# Redesigning an antibody against an ArsR/SmtB transcription factor

The target is an ArsR/SmtB family transcription factor from *Polaromonas* sp.

Target sequence: MTDELGARVGTHTVERAADLFGLLSTPVRLRIILELRSGEKSVSELLAGVQGGQPNMSQHLTMMYRAGLVARRKQGAQVYYRIANESVVSVCKIVCTQVALNSDKRHALPVL

Starting antibody Fv, numbered sequentially along its heavy (H:) and light (L:) chains: VH: QVQLQQPGAELVKPGASVKLSCKASGYTSTFAVTHWVKQRPGHGLEWIGEIFSFNGKINYNEKIQKKATLTADKSSSTAFMQLSSLTSEDSAVYYCAREDFDDGDTVWGAGTTVTVSS VL: DILLTQSPAILSVSPGERVSFSCRASQSVDNNLHWYQQRTNGSPRLLIKYATNLDSGIPSRFSGSGSGTDFTLSINSVESEDIANYYCQQELELPPTFGSGTKLEIK

Predicted starting complex, target first:
Amino acid sequence: MTDELGARVGTHTVERAADLFGLLSTPVRLRIILELRSGEKSVSELLAGVQGGQPNMSQHLTMMYRAGLVARRKQGAQVYYRIANESVVSVCKIVCTQVALNSDKRHALPVL
Amino acid sequence: QVQLQQPGAELVKPGASVKLSCKASGYTSTFAVTHWVKQRPGHGLEWIGEIFSFNGKINYNEKIQKKATLTADKSSSTAFMQLSSLTSEDSAVYYCAREDFDDGDTVWGAGTTVTVSS
Amino acid sequence: DILLTQSPAILSVSPGERVSFSCRASQSVDNNLHWYQQRTNGSPRLLIKYATNLDSGIPSRFSGSGSGTDFTLSINSVESEDIANYYCQQELELPPTFGSGTKLEIK
Repeated sequence: MTDELGARVGTHTVERAADLFGLLSTPVRLRIILELRSGEKSVSELLAGVQGGQPNMSQHLTMMYRAGLVARRKQGAQVYYRIANESVVSVCKIVCTQVALNSDKRHALPVL
Repeated sequence: QVQLQQPGAELVKPGASVKLSCKASGYTSTFAVTHWVKQRPGHGLEWIGEIFSFNGKINYNEKIQKKATLTADKSSSTAFMQLSSLTSEDSAVYYCAREDFDDGDTVWGAGTTVTVSS
Repeated sequence: DILLTQSPAILSVSPGERVSFSCRASQSVDNNLHWYQQRTNGSPRLLIKYATNLDSGIPSRFSGSGSGTDFTLSINSVESEDIANYYCQQELELPPTFGSGTKLEIK
């Protein structure tokens, strides 16, 4: 449990990890990352997949692209985005899975 | 209420290098970028590049990349731009600006006036 | 690079008048167009972000409109403190680019 992770974790690493969690703290950014886990998608596909739409979808995608969280390519009039770092996807999946499990535990256990 | 501190002036000789600093104080945001912008007298604003503090990602204006090198020191909340092989065309005011992507505004430093003179 | 063309180069108006600044992009920037004010000997100050959103602390006499390639900054009643250069900027495509600016003068 603490073997390889413990050997890699120093003060600098903890600070960068904290910054990553802060970047992932915005629900719309989380939803974009999770939508892209299956491969690249156009802005239209992301809007359809991010429940209820997001009026600022292009702004978030452009900011994430400039920051290096996603990559993009143009094909005709369409712009396609993909994850630039798969580790970001894994972190988001783990956290979202744990939140869902905790919610199920609260429903399955007495609230006393 | 982020504030950006830049030295007011730098006098340098042709062919030399200078390292400009931009120190952020106050609010620290996770998703922010520091821009560098050049303004020569009687000219508009020219974007030089940007650096993200959280991961060190850099985007340069490719037409002027060979003049500028961007770095950042997260522990001191300071971004740096080194300008090399200076000529009179590099005499300008150099601004840093910090763009916060979450809840902050874009904040500008007062600029550093670089004068390249023999 | 995306070219931003600002017109006119100089606007000269009386206090209390309405003024408009034009910015035209060489290709669509959607709504990724920002407006800056720069007073003489001052640093740039963000006025409008994403074409229409007034930045915090900016007087309500400023407004922005447009999308795609044609954008307008307006001041509905010009005050003497508004004497400055005004620049548009896009950040949709790298490199971000600025317009050449419009100077506002008060008669």

Every structure and outcome here comes from a model's prediction rather than an experiment.

## H:Phe54Leu, H:Phe101Tyr and L:Leu94Ile

H:Phe54 in CDR-H2 rests on the target's Asp19, Leu23, Ala67 and Leu69 (target residues carry no prefix). H:Phe101 in CDR-H3 touches Met63 and Arg66, and L:Leu94 in CDR-L3 touches Tyr65. What happens when they become leucine, tyrosine and isoleucine?

The variant is predicted to weaken binding greatly and has no reliable pose, so the starting design remains the baseline. These conservative replacements may together disturb a close fit.

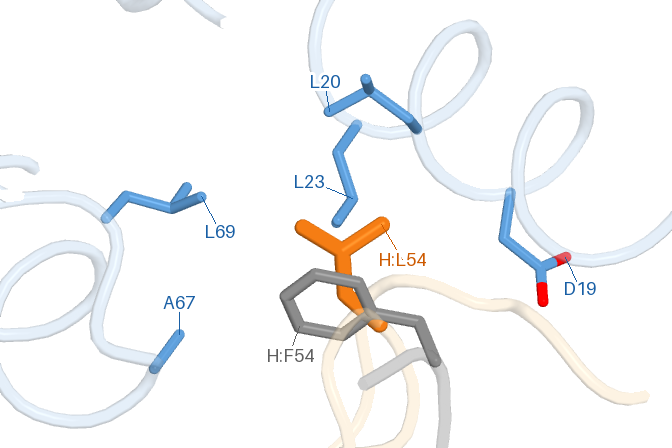
H:Phe54Leu overlaid on the baseline pose, with the old side chain gray, the new one orange, and target Asp19, Leu20, Leu23, Ala67 and Leu69 blue. Throughout, dashed lines are the polar contacts of just the one model drawn; the discussion ignores those that don't recur across predictions.

## L:Pro96Met

L:Pro96 in CDR-L3 makes no consistent contact with the target. What does methionine do there?

It is predicted to strengthen binding and joins the baseline. L:Met96 lies against Arg66, while L:Leu94 loses its contact with Tyr65. The longer, flexible side chain probably fills space that proline cannot reach.

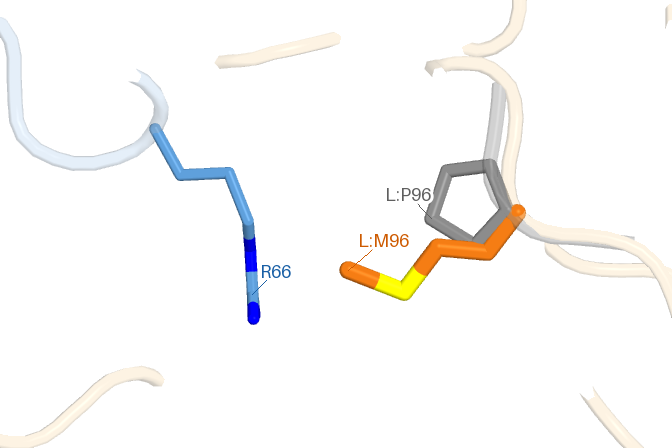
L:Pro96Met beside target Arg66.

## H:Phe31Arg, H:Phe52Leu and H:Asp102Glu

H:Phe31 in CDR-H1 contacts Leu23, Arg29 and Ala67, H:Phe52 in CDR-H2 covers Arg66 and Ala67, and H:Asp102 in CDR-H3 forms a salt bridge with Arg29. How do arginine, leucine and glutamate compare?

Together they are predicted to strengthen binding, and all three carry forward. H:Arg31 only grazes Asp19, Gly22 and Leu23, H:Leu52 keeps Ala67, and H:Glu102 keeps the salt bridge.

Elsewhere, H:Phe101 reaches Leu23, and L:Asp30 and L:Asn32 gain hydrogen bonds to Ser58. These gains may outweigh the lost contacts of H:Thr30 with Asp19, H:His35 with Arg66 and H:Phe54 with Ala67, though no single replacement can take the credit.

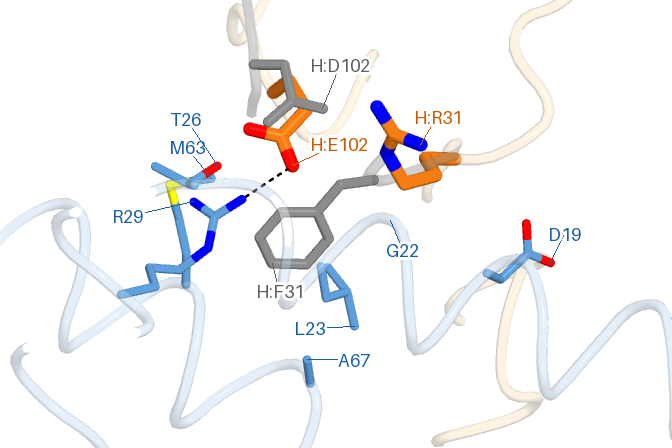
H:Phe31Arg and H:Asp102Glu among target residues including Asp19, Gly22, Leu23 and Arg29.

## H:Asn55Lys

H:Asn55 in CDR-H2 hydrogen-bonds to the backbone of Ala67, and its own backbone bonds to Arg16. What if it becomes lysine?

Predicted binding weakens sharply, and the antibody cannot be placed with confidence. The baseline stays. Lysine is probably too long to reproduce the bond to Ala67, and it brings positive charge near Arg16.

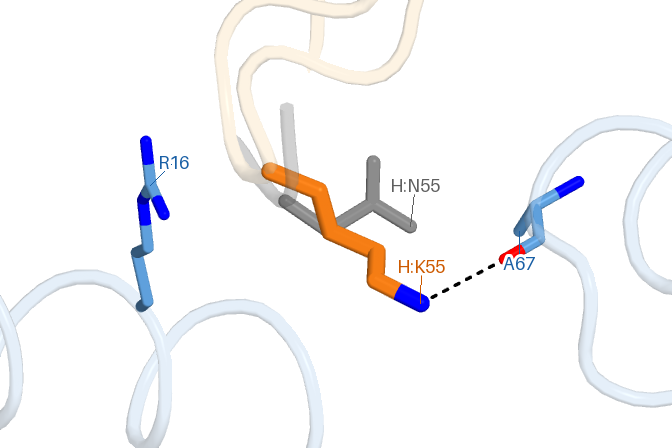
H:Asn55Lys with target Arg16 and Ala67.

## H:Asn59Trp

Further along CDR-H2, H:Asn59 hydrogen-bonds to the backbone of Arg66. How does tryptophan fare here?

It is predicted to weaken binding severely and is dropped. No dependable pose emerges, but a bulky ring seems unlikely to fit where a small amide approaches the target's backbone.

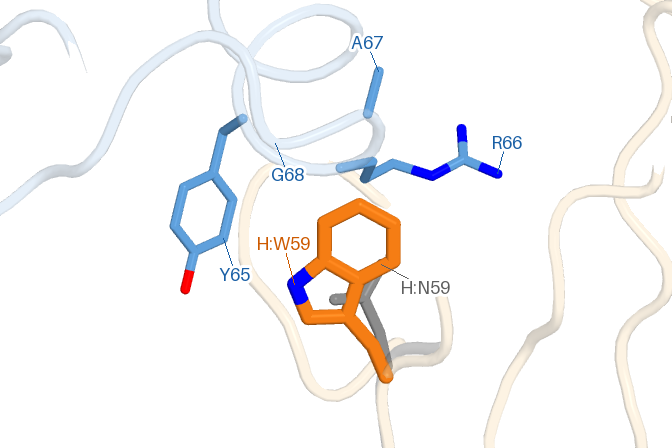
H:Asn59Trp overlaid on the baseline pose, with target Tyr65, Arg66, Ala67 and Gly68.

## H:Glu102Asp

H:Glu102 pairs with Arg29. What comes of returning to the shorter aspartate?

Predicted binding is essentially unchanged, and the baseline keeps glutamate. H:Asp102 loses the salt bridge and merely brushes Met63, which suggests that this bridge contributes little on its own.

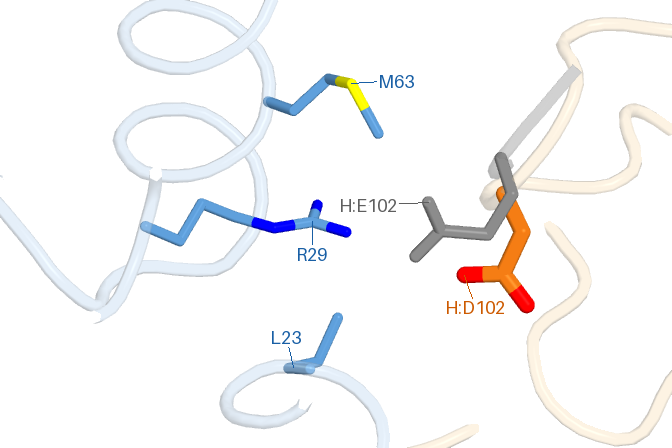
H:Glu102Asp with target Leu23, Arg29 and Met63.

## H:Glu50Asp and L:Glu93Gln

H:Glu50 in CDR-H2 forms a salt bridge with Arg66, and L:Glu93 in CDR-L3 forms one with Lys74 on a target strand. What happens when the first is shortened and the second neutralized?

The pair is predicted to weaken binding greatly, leaving the pose uncertain and the baseline unchanged. Reduced reach, lost charge or both could be responsible.

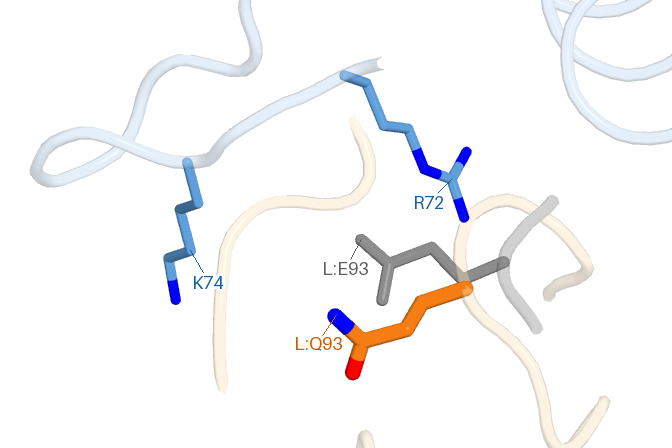
L:Glu93Gln with target Arg72 and Lys74.

## H:Asn55Asp and H:Glu102Leu

H:Asn55 bonds with Arg16 and Ala67, while H:Glu102 pairs with Arg29. What do aspartate and leucine do in their places?

Binding is expected to weaken dramatically, with no trustworthy pose, so neither is kept. Aspartate's side chain cannot donate a hydrogen bond to a backbone carbonyl, and leucine cannot complement arginine's charge. Either may matter.

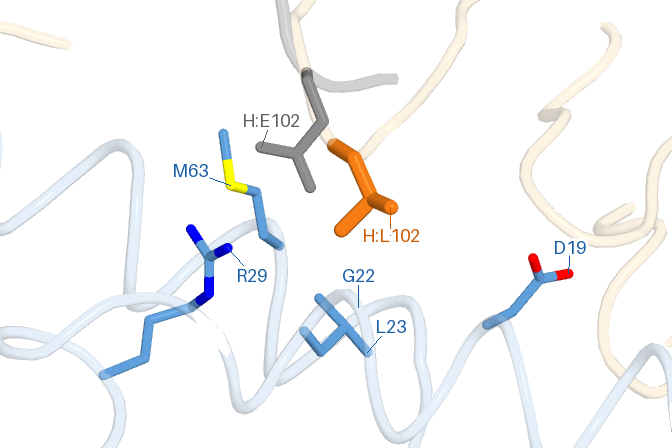
H:Glu102Leu with target residues including Leu23, Arg29 and Met63.

## H:Asn59Asp, H:Phe101Tyr and L:Leu92Gln

H:Asn59 bonds to the Arg66 backbone, and H:Phe101 nestles among Leu23, Met63, Arg66 and Ala67. In CDR-L3, the backbone of L:Leu92 bonds to Thr62 and Arg72. How does a more polar trio compare?

This variant is predicted to weaken binding greatly and is set aside. H:Asp59 bonds to Tyr65 instead, L:Gln92 bonds to Ser58, and H:Tyr101 keeps only Arg66 and Ala67. H:Phe54 also trades Asp19 and Leu23 for Arg16. The new polar contacts probably fail to repay the lost hydrophobic packing.

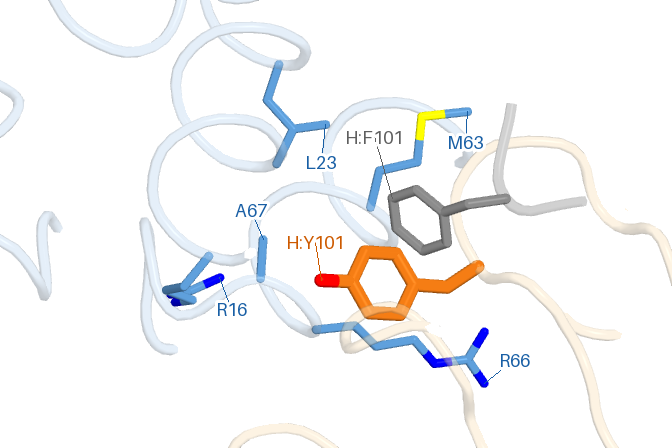
H:Phe101Tyr with target Arg16, Leu23, Met63, Arg66 and Ala67.

## H:Phe54His and H:Asn55Asp

H:Phe54 lies against Asp19 and Leu23, next to the bonds H:Asn55 makes with Arg16 and Ala67. What if these neighbors become histidine and aspartate?

Modelled binding weakens steeply and no clear pose remains, so the baseline holds. Histidine may cover Leu23 less well, while aspartate removes a hydrogen-bond donor.

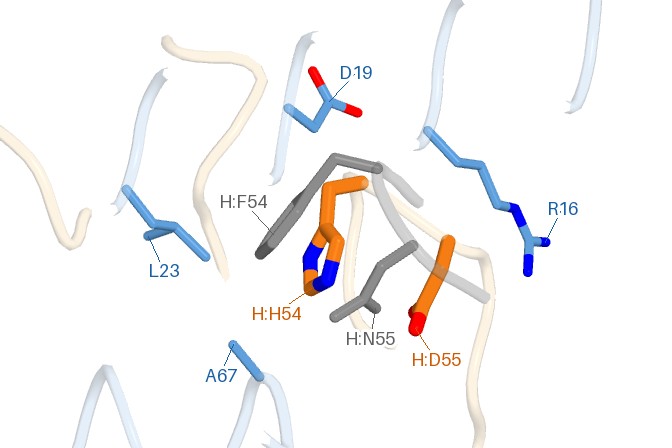
H:Phe54His and H:Asn55Asp with target Arg16, Asp19, Leu23 and Ala67.

## H:Glu102His

What happens when histidine replaces H:Glu102, the salt-bridge partner of Arg29?

The replacement is predicted to weaken binding, so glutamate stays. H:His102 finds no lasting contact, and CDR-H2 gains packing at Ala67 and Gly68 while losing its bond to Arg16. Since aspartate loses the bridge without penalty, negative charge near Arg29 may matter more than the bridge itself.

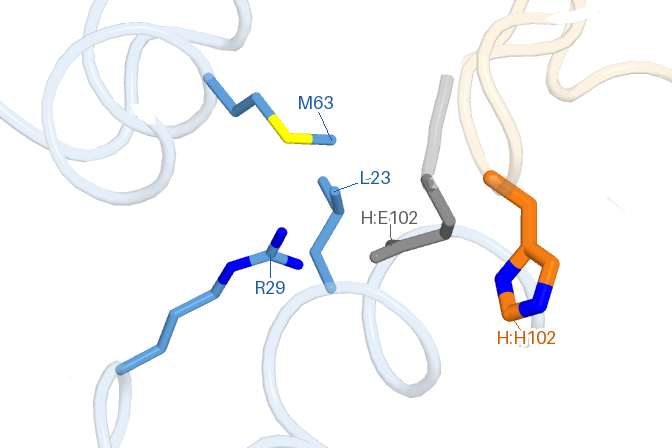
H:Glu102His with target Leu23, Arg29 and Met63.

## H:Arg31Met

H:Arg31 only skims Asp19, Gly22 and Leu23. How does the uncharged methionine compare?

It is predicted to weaken binding greatly, gives no reliable pose and is not kept. Such light contacts do not explain so large an effect, though attraction between arginine and Asp19 could contribute.

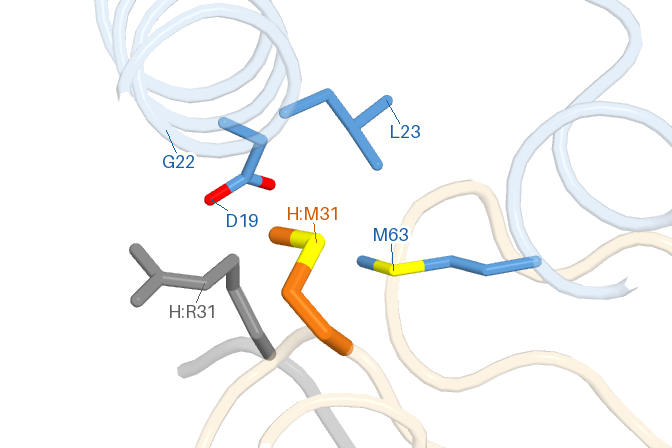
H:Arg31Met with target Asp19, Gly22, Leu23 and Met63.

## H:Gly56His and H:Glu99Lys

H:Gly56 in CDR-H2 grazes Arg16, and H:Glu99 in CDR-H3 forms a salt bridge with Arg66. What follows when they become histidine and lysine?

Predicted binding weakens drastically, and the baseline stands. H:His56 still grazes Arg16, but H:Lys99 has no stable partner. The antibody shifts, and H:Asn55 loses its hydrogen bonds. Charge reversal beside Arg66 is a plausible cause, although it is not tested alone.

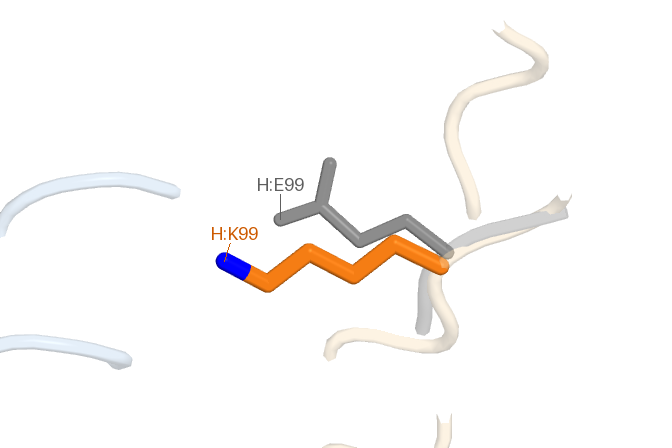
H:Glu99Lys, with the baseline antibody overlaid on the variant's pose.

## H:Gly56Leu, H:Phe101Val and L:Leu92Ile

H:Gly56 brushes Arg16, H:Phe101 contacts Leu23, Met63, Arg66 and Ala67, and the L:Leu92 backbone bonds to Thr62 and Arg72. What do branched aliphatic side chains do at these sites?

They are predicted to weaken binding and are dropped. H:Leu56 settles against Arg16, but H:Val101 reaches only Met63, and H:Ile92 keeps only the bond to Arg72. Valine may be too small to span the patch that phenylalanine covers.

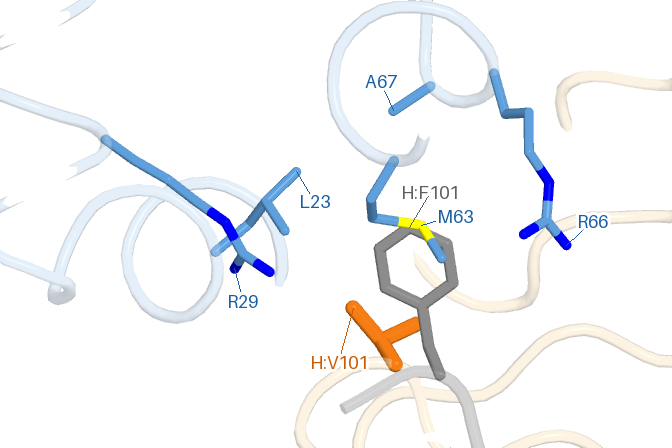
H:Phe101Val with target Leu23, Arg29, Met63, Arg66 and Ala67.

## H:Thr34Tyr and L:Glu91Ile

H:Thr34 in CDR-H1 has no persistent target contact, while L:Glu91 in CDR-L3 forms a salt bridge with Arg66. How do tyrosine and isoleucine fare?

The pair is predicted to strengthen binding and enters the baseline. H:Tyr34 also stays off the target, L:Ile91 just reaches Thr62, and H:Asn55 loses its bond to Arg16. The contacts do not explain the gain. With H:Glu50 and H:Glu99 already at Arg66, another acid may cost more to bury than it returns, or tyrosine may steady its loop.

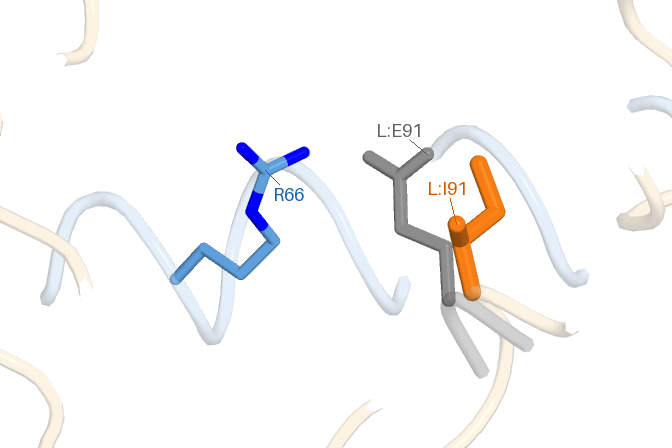
L:Glu91Ile beside target Arg66.

## H:Leu52Ile and H:Phe54Met

H:Leu52 touches Ala67, and H:Phe54 covers Asp19 and Leu23. What changes with isoleucine and methionine?

Binding is predicted to weaken, so the baseline is retained. H:Ile52 adds contact with Arg66, but H:Met54 keeps only Leu23. H:Arg31 also loses Gly22, and H:Phe101 loses Arg66. Shape seems to matter here as well as hydrophobicity.

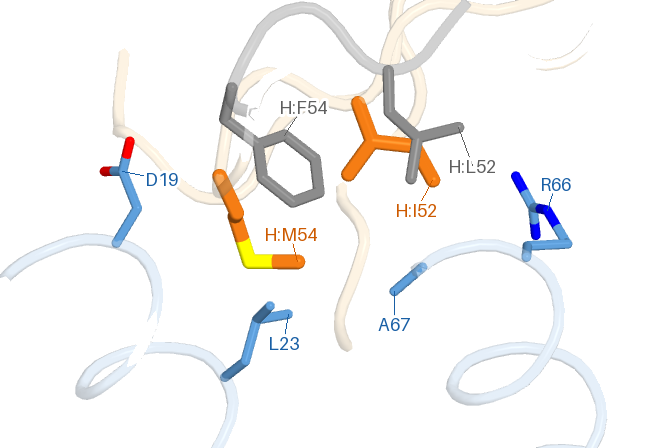
H:Phe54Met and H:Leu52Ile with target Asp19, Leu23, Arg66 and Ala67.

## H:Val33Leu, H:Asn55Val and L:Ile91Val

H:Val33 in CDR-H1 lightly touches Arg66, H:Asn55 bonds to the Ala67 backbone, and L:Ile91 skims Thr62. What results from leucine at the first site and valine at the others?

The variant is predicted to weaken binding greatly and is discarded. In a shifted pose, H:Leu33 meets Met63 and Arg66, H:Val55 meets Leu20, and the L:Val91 backbone bonds to Arg72. Hydrogen bonds to Ala67, from L:Asn32 to Ser58 and from L:Leu92 to Thr62 disappear, suggesting that the new packing costs the antibody its alignment.

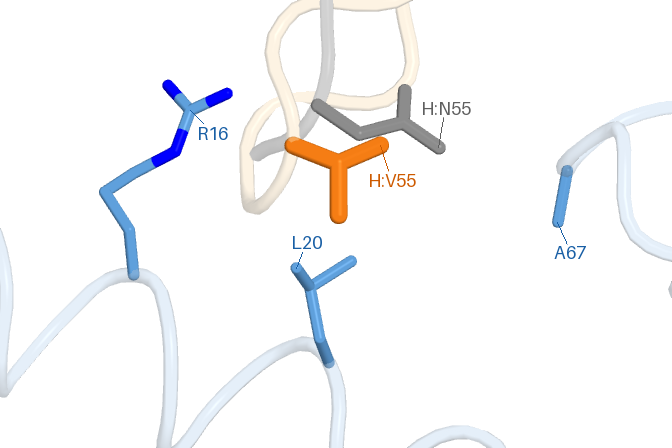
H:Asn55Val with target Arg16, Leu20 and Ala67.

## H:Phe54His and L:Tyr50Ser

H:Phe54 rests on Asp19 and Leu23, and L:Tyr50 in CDR-L2 leans on Gln59. How do histidine and serine compare?

Computed binding weakens sharply, and neither is adopted. H:His54 keeps the same partners and L:Ser50 hydrogen-bonds to Gln59, but H:Phe101 loses Arg66 and L:Leu92 loses Thr62. The smaller, more polar side chains probably bury less surface, even while touching the same residues.

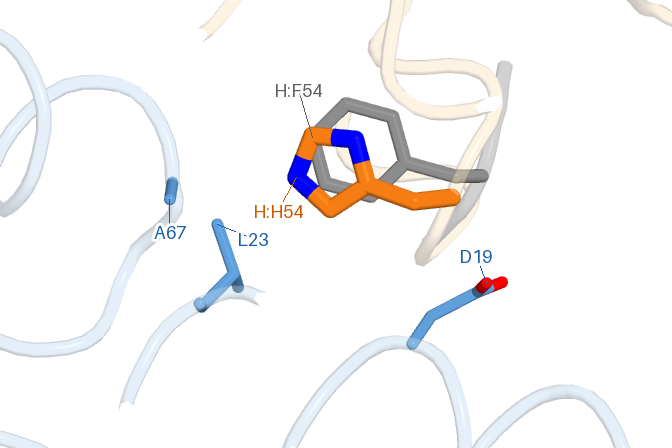
H:Phe54His with target Asp19, Leu23 and Ala67.

## The final design

The best design combines H:Phe31Arg, H:Thr34Tyr, H:Phe52Leu, H:Asp102Glu, L:Glu91Ile and L:Pro96Met. Together these are predicted to strengthen binding greatly over the start, with a confidently modelled interface.

Final sequence: VH: QVQLQQPGAELVKPGASVKLSCKASGYTSTRAVYHWVKQRPGHGLEWIGEILSFNGKINYNEKIQKKATLTADKSSSTAFMQLSSLTSEDSAVYYCAREDFEDGDTVWGAGTTVTVSS VL: DILLTQSPAILSVSPGERVSFSCRASQSVDNNLHWYQQRTNGSPRLLIKYATNLDSGIPSRFSGSGSGTDFTLSINSVESEDIANYYCQQILELPMTFGSGTKLEIK

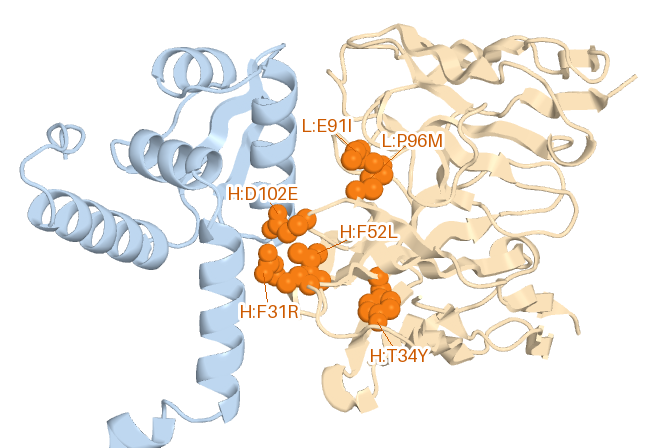
The final complex, with the target pale blue, the antibody pale orange and side chains that differ from the start as orange spheres.

## What this target wants from a binder

The predictions favor an interface built around the helical residue Arg66. H:Glu50 and H:Glu99 meet its charge, H:Asn59 bonds to its backbone, and L:Met96 supplies nonpolar packing. Another acid at L:91 appears unnecessary.

On the neighboring helical surface of Leu23, Met63 and Ala67, they favor phenylalanine at H:54 and H:101, although every alternative comes with other replacements. Single replacements give firmer support to the small amides H:Asn55 and H:Asn59, to arginine over methionine at H:31, and to either acid at H:102.

Around this core, the favored design pairs H:Lys74 with target Asp19 and L:Glu93 with target Lys74. It also hydrogen-bonds to Ser58 through L:Asp30 and L:Asn32, and covers Gln59 with L:Tyr50.

The predictions argue against long or bulky side chains in place of the backbone-binding asparagines, positive charge beside Arg66, and smaller or more polar substitutes for the two phenylalanines.